Editing a minibinder against a halobacterial DUF2267 protein

The target is a DUF2267 domain-containing protein from Halobacteria.

Target sequence: MNYKEFIGHVQHRLEYGQFGHAVRTTRAVLTTLGERIQEGEATDLASPIPMEIDRYLTEVEHGQRFDYQEFLDRVAERDRGGVDGADANYRAQQVLAVVAADVPAGNLEKIRDQLPDDFEPLFDHLETPTK

Starting minibinder: GPKRRFIYFIEEDRYFEVSEEVFELVKEGMRLIDKGADADDEAFNRVIEALLELDQSVAAHFLFYYLELKEDDSPKPPGIFEFDEDEEQ

Computed backbone of the complex, before any changes:
């Protein structure tokens, strides 16, 4: 998936009218996720992601320990601009769903396994639609 | 001779040689930002959409600069260079 396609999918999922809002939300989520996970997992996750976006996962201080509420607080702070209808949890879930479309399931499972149980909501939208 | 046009994204240390159309779009986007445009501005979004059609890497780097600026990180603006290539002398 190229840059325009990736951000376009985020834009569609979040029902944003503007491409730039989708870029901001994508950056907010991926930067915060990158901070929470280890460098190796961030690099593995970034591998199939467009080069213009993978920097958000990889060009951060990795391995920071914080809970899911702090994760959401960081996303909300970084996604300033008052986009309607989406809270930080929903925005994070939708960005991760676009990531999941290109990333091997094993890479996401490794990340899910390293995160505390309170991060489980982040993965809720990755279940099969019949579940 | 023919003109060569470059955009230099200073924070990323990336140069792009660009078409006249892409060059003028980046200049217009910068002008709009200087006048307070943001992602809600219709003219700004037309510039972004046009850049995406022509050169999505330049569009992505320009949007990176825009987002850094809106977070008050004081990024250095892109360098904009144009010169004649003196090949027919």
């Amino acid at each position: 998936m190229n840059y325009k396609e990736f951000i376009g999918h985020v834009q569609h999922r979040l029902e944003y009218g503007q491409f730039g809002h989708a870029v901001r939300t994508t950056r907010a989520v991926l930067t915060t996720l990158g901070e929470r996970i280890q460098e190796g997992e961030a690099t593995d996750l970034a591998s199939p992601i467009p080069m213009e976006i993978d920097r958000y996962l990889t060009e951060v201080e990795h391995g920071q320990r914080f809970d899911y509420q702090e994760f959401l607080d960081r996303v909300a702070e970084r996604d300033r601009g008052g986009v309607d209808g989406a809270d930080a949890n929903y925005r994070a879930q939708q960005v991760l769903a676009v990531v999941a479309a290109d990333v091997p399931a094993g890479n996401l499972e490794k990340i899910r396994d390293q995160l505390p149980d309170d991060f489980e909501p982040l993965f809720d939208h990755l279940e099969t639609p019949t579940k | 001779g023919p003109k060569r046009r470059f955009i230099y994204f200073i924070e990323e240390d990336r140069y792009f040689e660009v078409s006249e159309e892409v060059f003028e779009l980046v200049k217009e986007g910068m002008r709009l930002i200087d006048k307070g445009a943001d992602a809600d501005d219709e003219a700004f979004n037309r510039v972004i959409e046009a850049l995406l059609e022509l050169d999505q890497s330049v569009a992505a780097h320009f949007l990176f600069y825009y987002l850094e600026l809106k977070e008050d990180d004081s990024p250095k603006p892109p360098g904009i260079f144009e010169f004649d290539e003196d090949e027919e002398q």

All structures and binding outcomes here are computed predictions, not laboratory measurements.

What does Ser57Asn do in the binder's third helix? Predicted affinity falls. Serine hydrogen-bonds to target Glu52, whereas asparagine hardly reaches it, perhaps because the longer side chain misplaces its polar group.

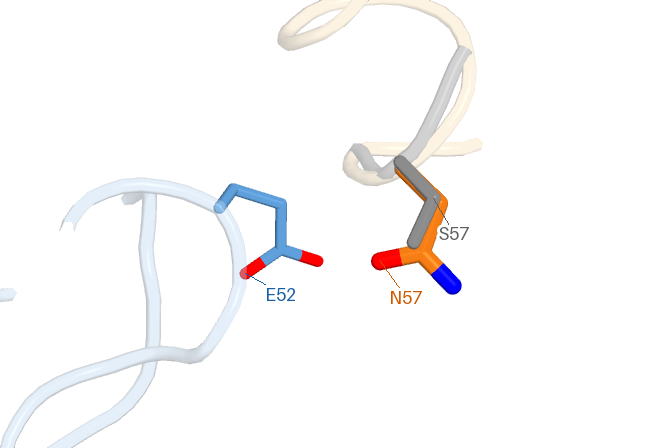
Ser57Asn beside target Glu52, with the old side chain gray, the new one orange and target residues blue. In every panel, a dashed line is a polar contact in that particular model; only those that persist from model to model count as bonds in the text.

How does Glu12Lys + Ala39Val + Leu63Ile fare? Predicted affinity holds level, so the parent sequence, the best so far, stays. Position 12 loses its salt bridge to target Arg55, but binder Glu11 takes it over. Val39 trades target His21 for Arg24, and Ile63 adds target Val23 to its contact with Phe19. Gains and losses may cancel.

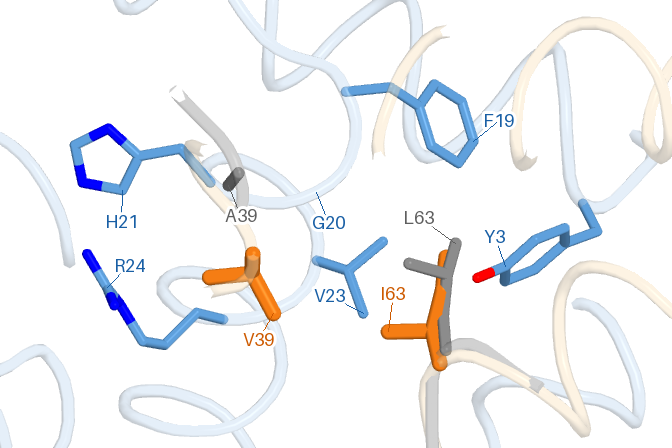
Ala39Val and Leu63Ile near target Phe19, Gly20, His21, Val23 and Arg24.

What about Asp40His, in a binder loop? It is expected to reduce affinity sharply, leaving no reliable docked structure. Aspartate hydrogen-bonds to target His21, and its negative charge probably suits a patch that includes Arg24.

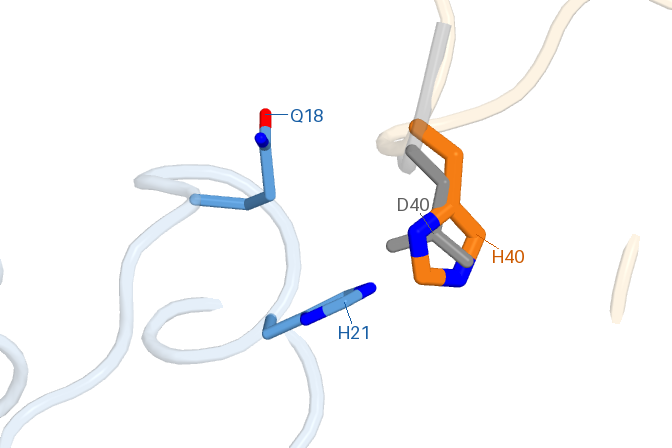
Asp40His with target Gln18 and His21.

How does Asn45Leu affect the second helix? It comes out far behind in the prediction, with the binder's placement uncertain. Asparagine rests against target Gln18 and hydrogen-bonds to it. Leucine is similar in size but cannot make that bond, a likely reason for the loss.

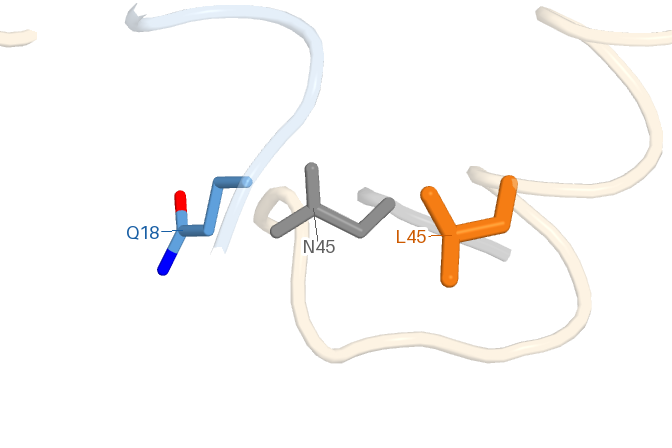
Asn45Leu beside target Gln18.

What follows from Asp40Glu? Predicted affinity rises, and this becomes the parent sequence. One carbon longer, the acid lies against target His21 instead of hydrogen-bonding to it, and reaches a salt bridge with Arg24. Nearby, binder Ala39 gains a backbone hydrogen bond with His21, and Asn45 switches its bond from target Gln18 to the Phe19 backbone.

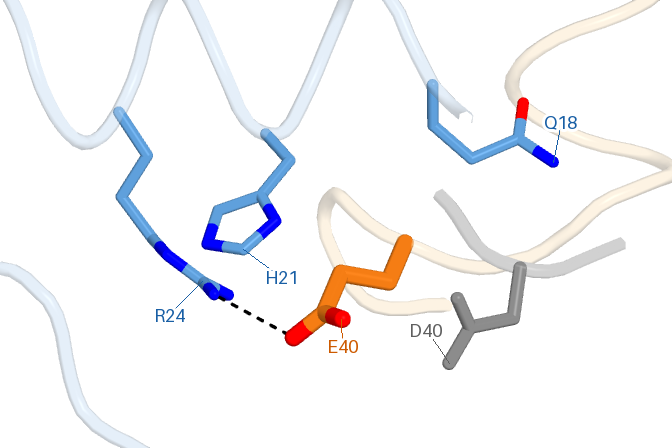
Asp40Glu with target Gln18, His21 and Arg24.

Where does Arg14Ala + Glu40Arg + Glu71Gln land? It is expected to be a much weaker binder, with no dependable fit. Arg14 has no lasting target contact to lose, but the other edits remove the acids paired with target Arg24 and Arg27. This step cannot separate their effects.

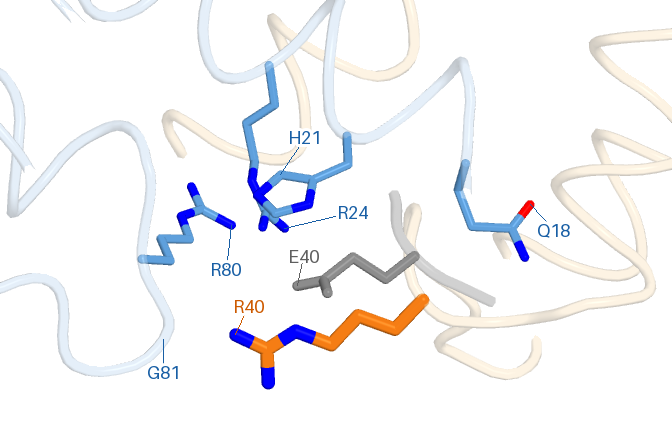
Glu40Arg, laid onto the earlier design's pose, near target His21, Arg24 and Arg80.

What happens with Phe64Asp in the third helix? Predicted affinity falls. The ring lies against target Arg55 and Tyr56, while aspartate forms salt bridges with Arg27 and Arg55 and a hydrogen bond with Tyr56. These look attractive, but binder Glu12 stops packing against Arg55, and Ala39 loses target Gly20 and its His21 backbone bond, which may outweigh them.

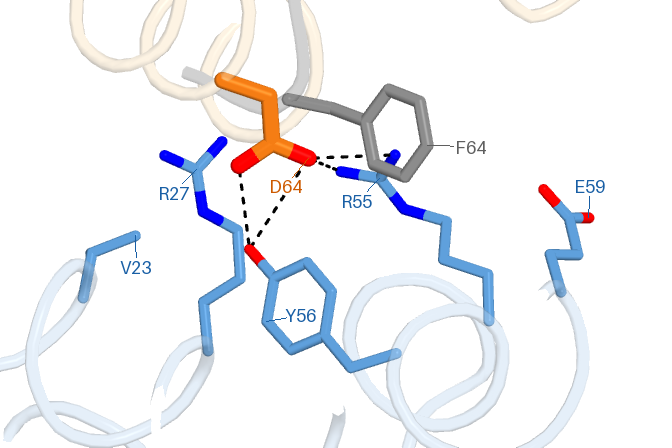
Phe64Asp among target Arg27, Arg55 and Tyr56.

And Phe64Glu? This edit is expected to reduce affinity greatly. Glutamate finds the same partners as aspartate, with the same losses at binder Glu12 and Ala39, and the whole binder shifts. The longer acid may fit only by displacing the rest of the interface.

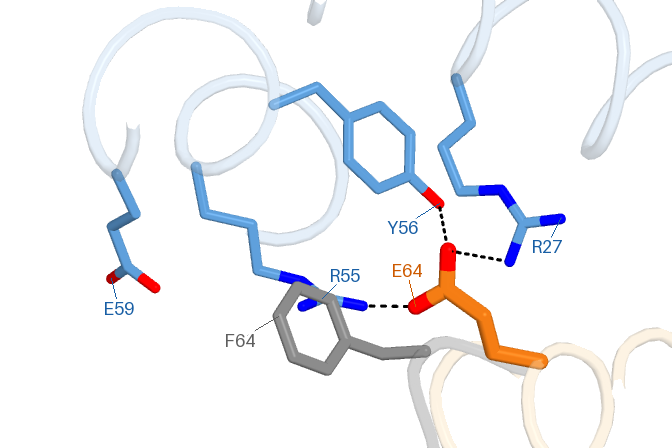
Phe64Glu among target Arg27, Arg55 and Tyr56.

How does the loop respond to Glu40Lys? Predicted affinity drops steeply, and no trustworthy complex emerges. A positive charge replaces the partner of target Arg24. Together with the histidine result, this suggests that position 40 needs an acid.

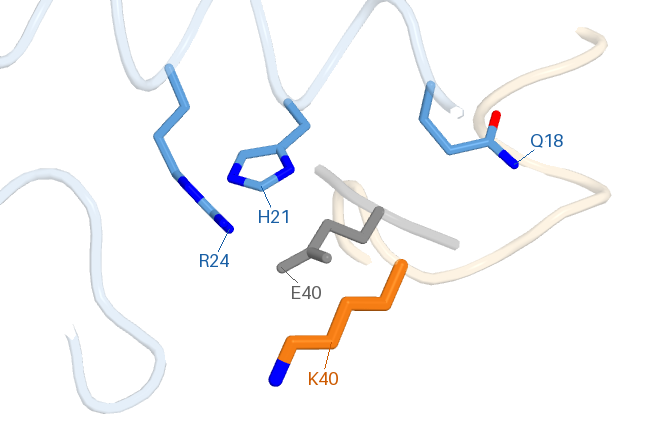
Glu40Lys, laid onto the earlier design's pose, near target Gln18, His21 and Arg24.

What is the effect of Glu68Pro? The prediction is about even, and the parent sequence stands. Proline gives up the salt bridge to target Arg27 and usually strains a helix. However, binder Phe64 picks up Arg27 and Tyr65 hydrogen-bonds to target Arg55, possibly compensating.

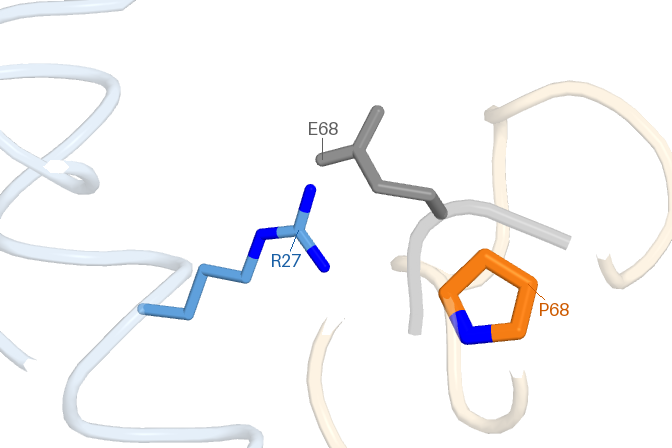
Glu68Pro beside target Arg27.

What does Leu67Val change? It comes out behind in the prediction. Leucine spans target Val23, Arg24 and Arg27, while the shorter valine reaches only Val23. Arginine has a nonpolar stem beneath its charged tip, and covering those stems seems useful.

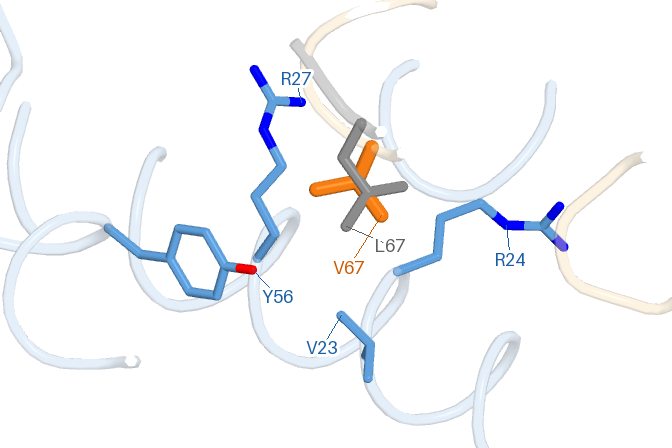
Leu67Val with target Val23, Arg24 and Arg27.

How does Ala60Gly turn out? Predicted affinity falls a long way. Alanine's methyl group nestles against target Tyr3 and Glu52, which glycine scarcely meets. The edit probably leaves a gap and may also loosen the helix.

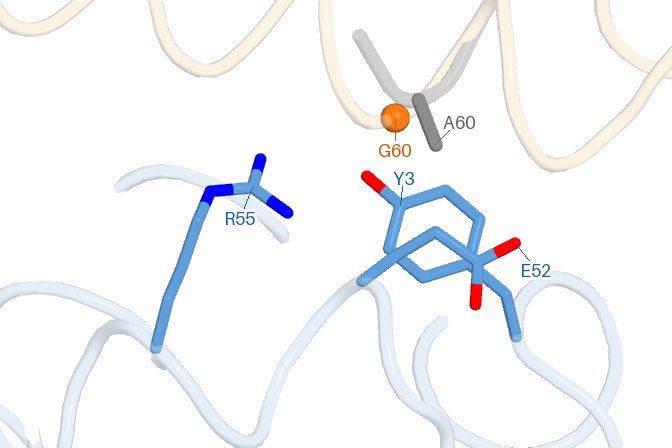
Ala60Gly with target Tyr3, Glu52 and Arg55.

What does Glu71Gln do alone? It is expected to be a far weaker binder, and its docking becomes uncertain. Glutamine keeps glutamate's shape but lacks the charge for the salt bridge to target Arg27, so that charge appears essential.

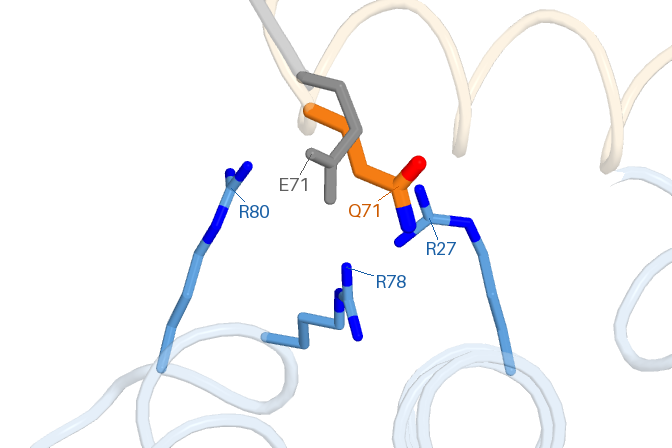
Glu71Gln, laid onto the earlier design's pose, near target Arg27, Arg78 and Arg80.

What comes of Ala39Arg + Ala60Arg + Glu71Asp? Predicted affinity plunges, with no credible arrangement to inspect. Arg39 could repel target Arg24, Arg60 could crowd Tyr3 and Glu52, and Asp71 could fall short of Arg27. None can be singled out.

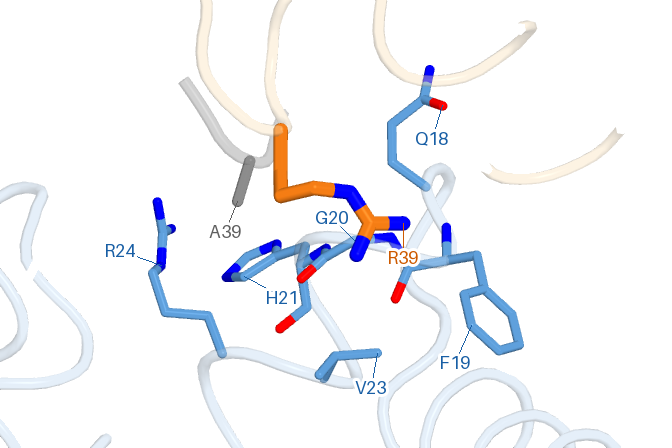
Ala39Arg, laid onto the earlier design's pose, near target Gly20, His21 and Arg24.

How does Ala39Leu compare? It is expected to enhance affinity and joins Glu40 in the parent sequence. Alanine's side chain touches target Gly20 and Arg24, and leucine covers His21 too, plausibly filling the room left by glycine's missing side chain. The backbone bond to His21 goes, and binder Glu40 trades its Arg24 salt bridge for a hydrogen bond to His21, so that bridge is evidently dispensable.

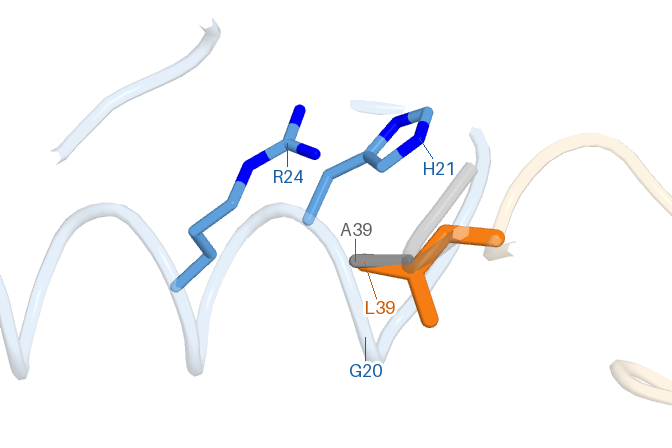
Ala39Leu with target Gly20, His21 and Arg24.

What about Arg14His, on the binder's second strand? Predicted affinity is essentially unchanged, and the edit is not kept. Both side chains only graze target Met51, as befits a peripheral position.

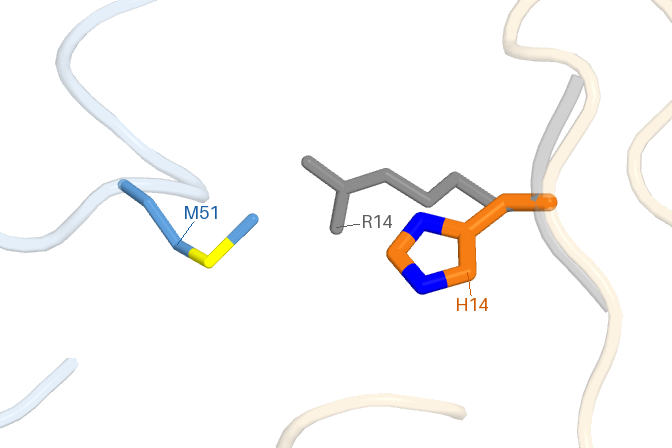
Arg14His beside target Met51.

How does Glu40Asp + Leu52Phe + Phe64Val perform? It finishes far behind in the prediction, without a convincing binding position. Asp40 was tolerated in the starting design, which casts some suspicion on the others. Phe52 may crowd target Tyr3 and Phe19, where leucine fits, and Val64 removes the ring beside Arg55 and Tyr56. The cause remains unresolved.

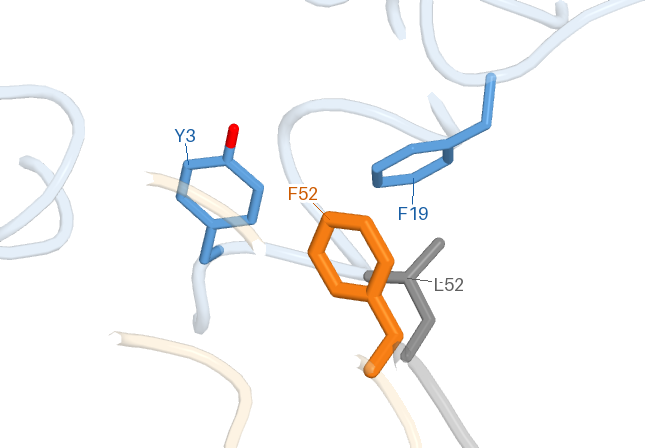
Leu52Phe with target Tyr3 and Phe19.

What happens with Phe64Ala? Predicted affinity stays about the same, as does the parent sequence. Alanine leaves target Arg55 and only brushes Tyr56, and binder Glu68 loses its bridge to Arg27. The contacts do not explain this tolerance, but the ring appears optional.

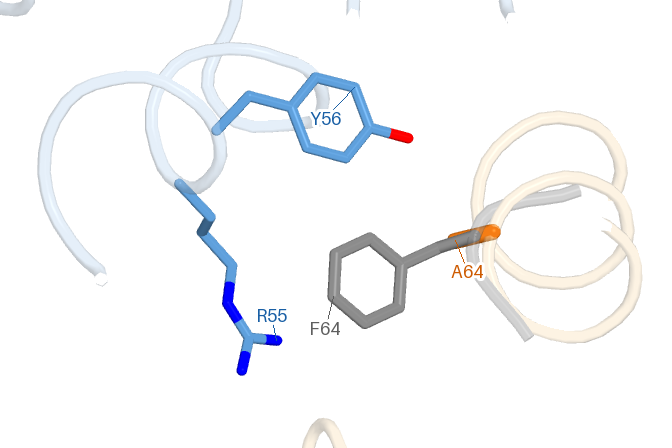
Phe64Ala with target Arg55 and Tyr56.

Where does Glu12Leu + Phe64Asp + Glu68Asp lead? It comes out ahead in the prediction and becomes the parent sequence. Leu12 lies against target Arg55 without the former salt bridge, Asp64 pairs with Arg27 and Arg55 and hydrogen-bonds to Tyr56, and Asp68 keeps the bridge to Arg27. Phe64Asp alone lowered predicted affinity, so context matters. Removing the acid at 12 may leave Arg55 freer for Asp64, but Asp68 and the inherited Leu39 also differ from that earlier step, so no single edit gets the credit.

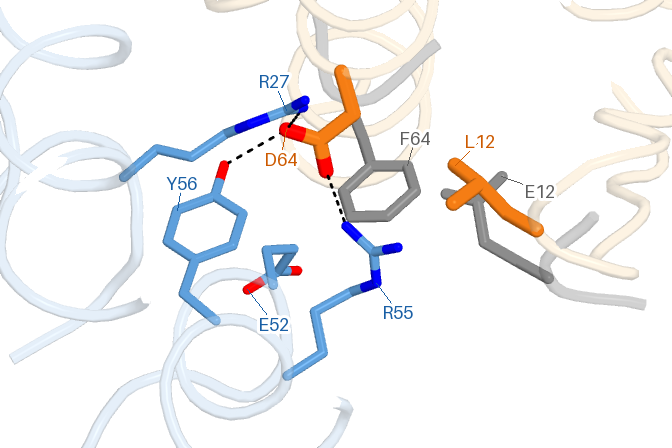
Phe64Asp and Glu12Leu with target Arg27, Arg55 and Tyr56.

The best design overall carries Glu12Leu + Ala39Leu + Asp40Glu + Phe64Asp + Glu68Asp. It is expected to be a much stronger binder than the starting design, and its interface is predicted with confidence.

Final sequence: GPKRRFIYFIELDRYFEVSEEVFELVKEGMRLIDKGADLEDEAFNRVIEALLELDQSVAAHFLDYYLDLKEDDSPKPPGIFEFDEDEEQ

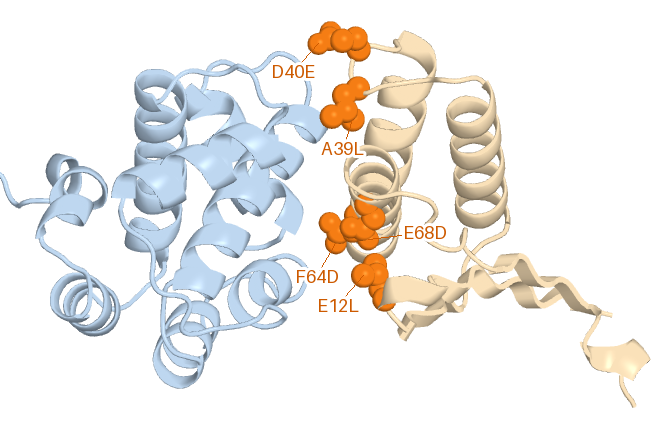
The final complex, with the target pale blue, the binder pale orange and side chains that differ from the start as orange spheres.

The predictions favor a binder that combines well-placed acids with snug nonpolar packing. They favor glutamate at binder position 71 for target Arg27, and an acid, preferably glutamate, at 40 beside His21 and Arg24. Leucine suits 39, over target Gly20 and His21, and 67, across Val23, Arg24 and Arg27. Alanine suits 60, against target Tyr3 and Glu52, while Leu52 and Leu63 cover Phe19. Ser57 and Asn45 supply hydrogen bonds to target Glu52 and Gln18.

Binder positions 12, 14 and 68 look more forgiving. Position 64 tolerates alanine, and aspartate there comes out ahead only in the design that also has Leu12, Leu39 and Asp68. The predictions argue against histidine or lysine at 40, glutamine at 71, smaller side chains at 60 or 67, leucine at 45, asparagine at 57 and glutamate at 64. On this arginine-rich surface, an added salt bridge seems worthwhile only if the rest of the binder stays seated.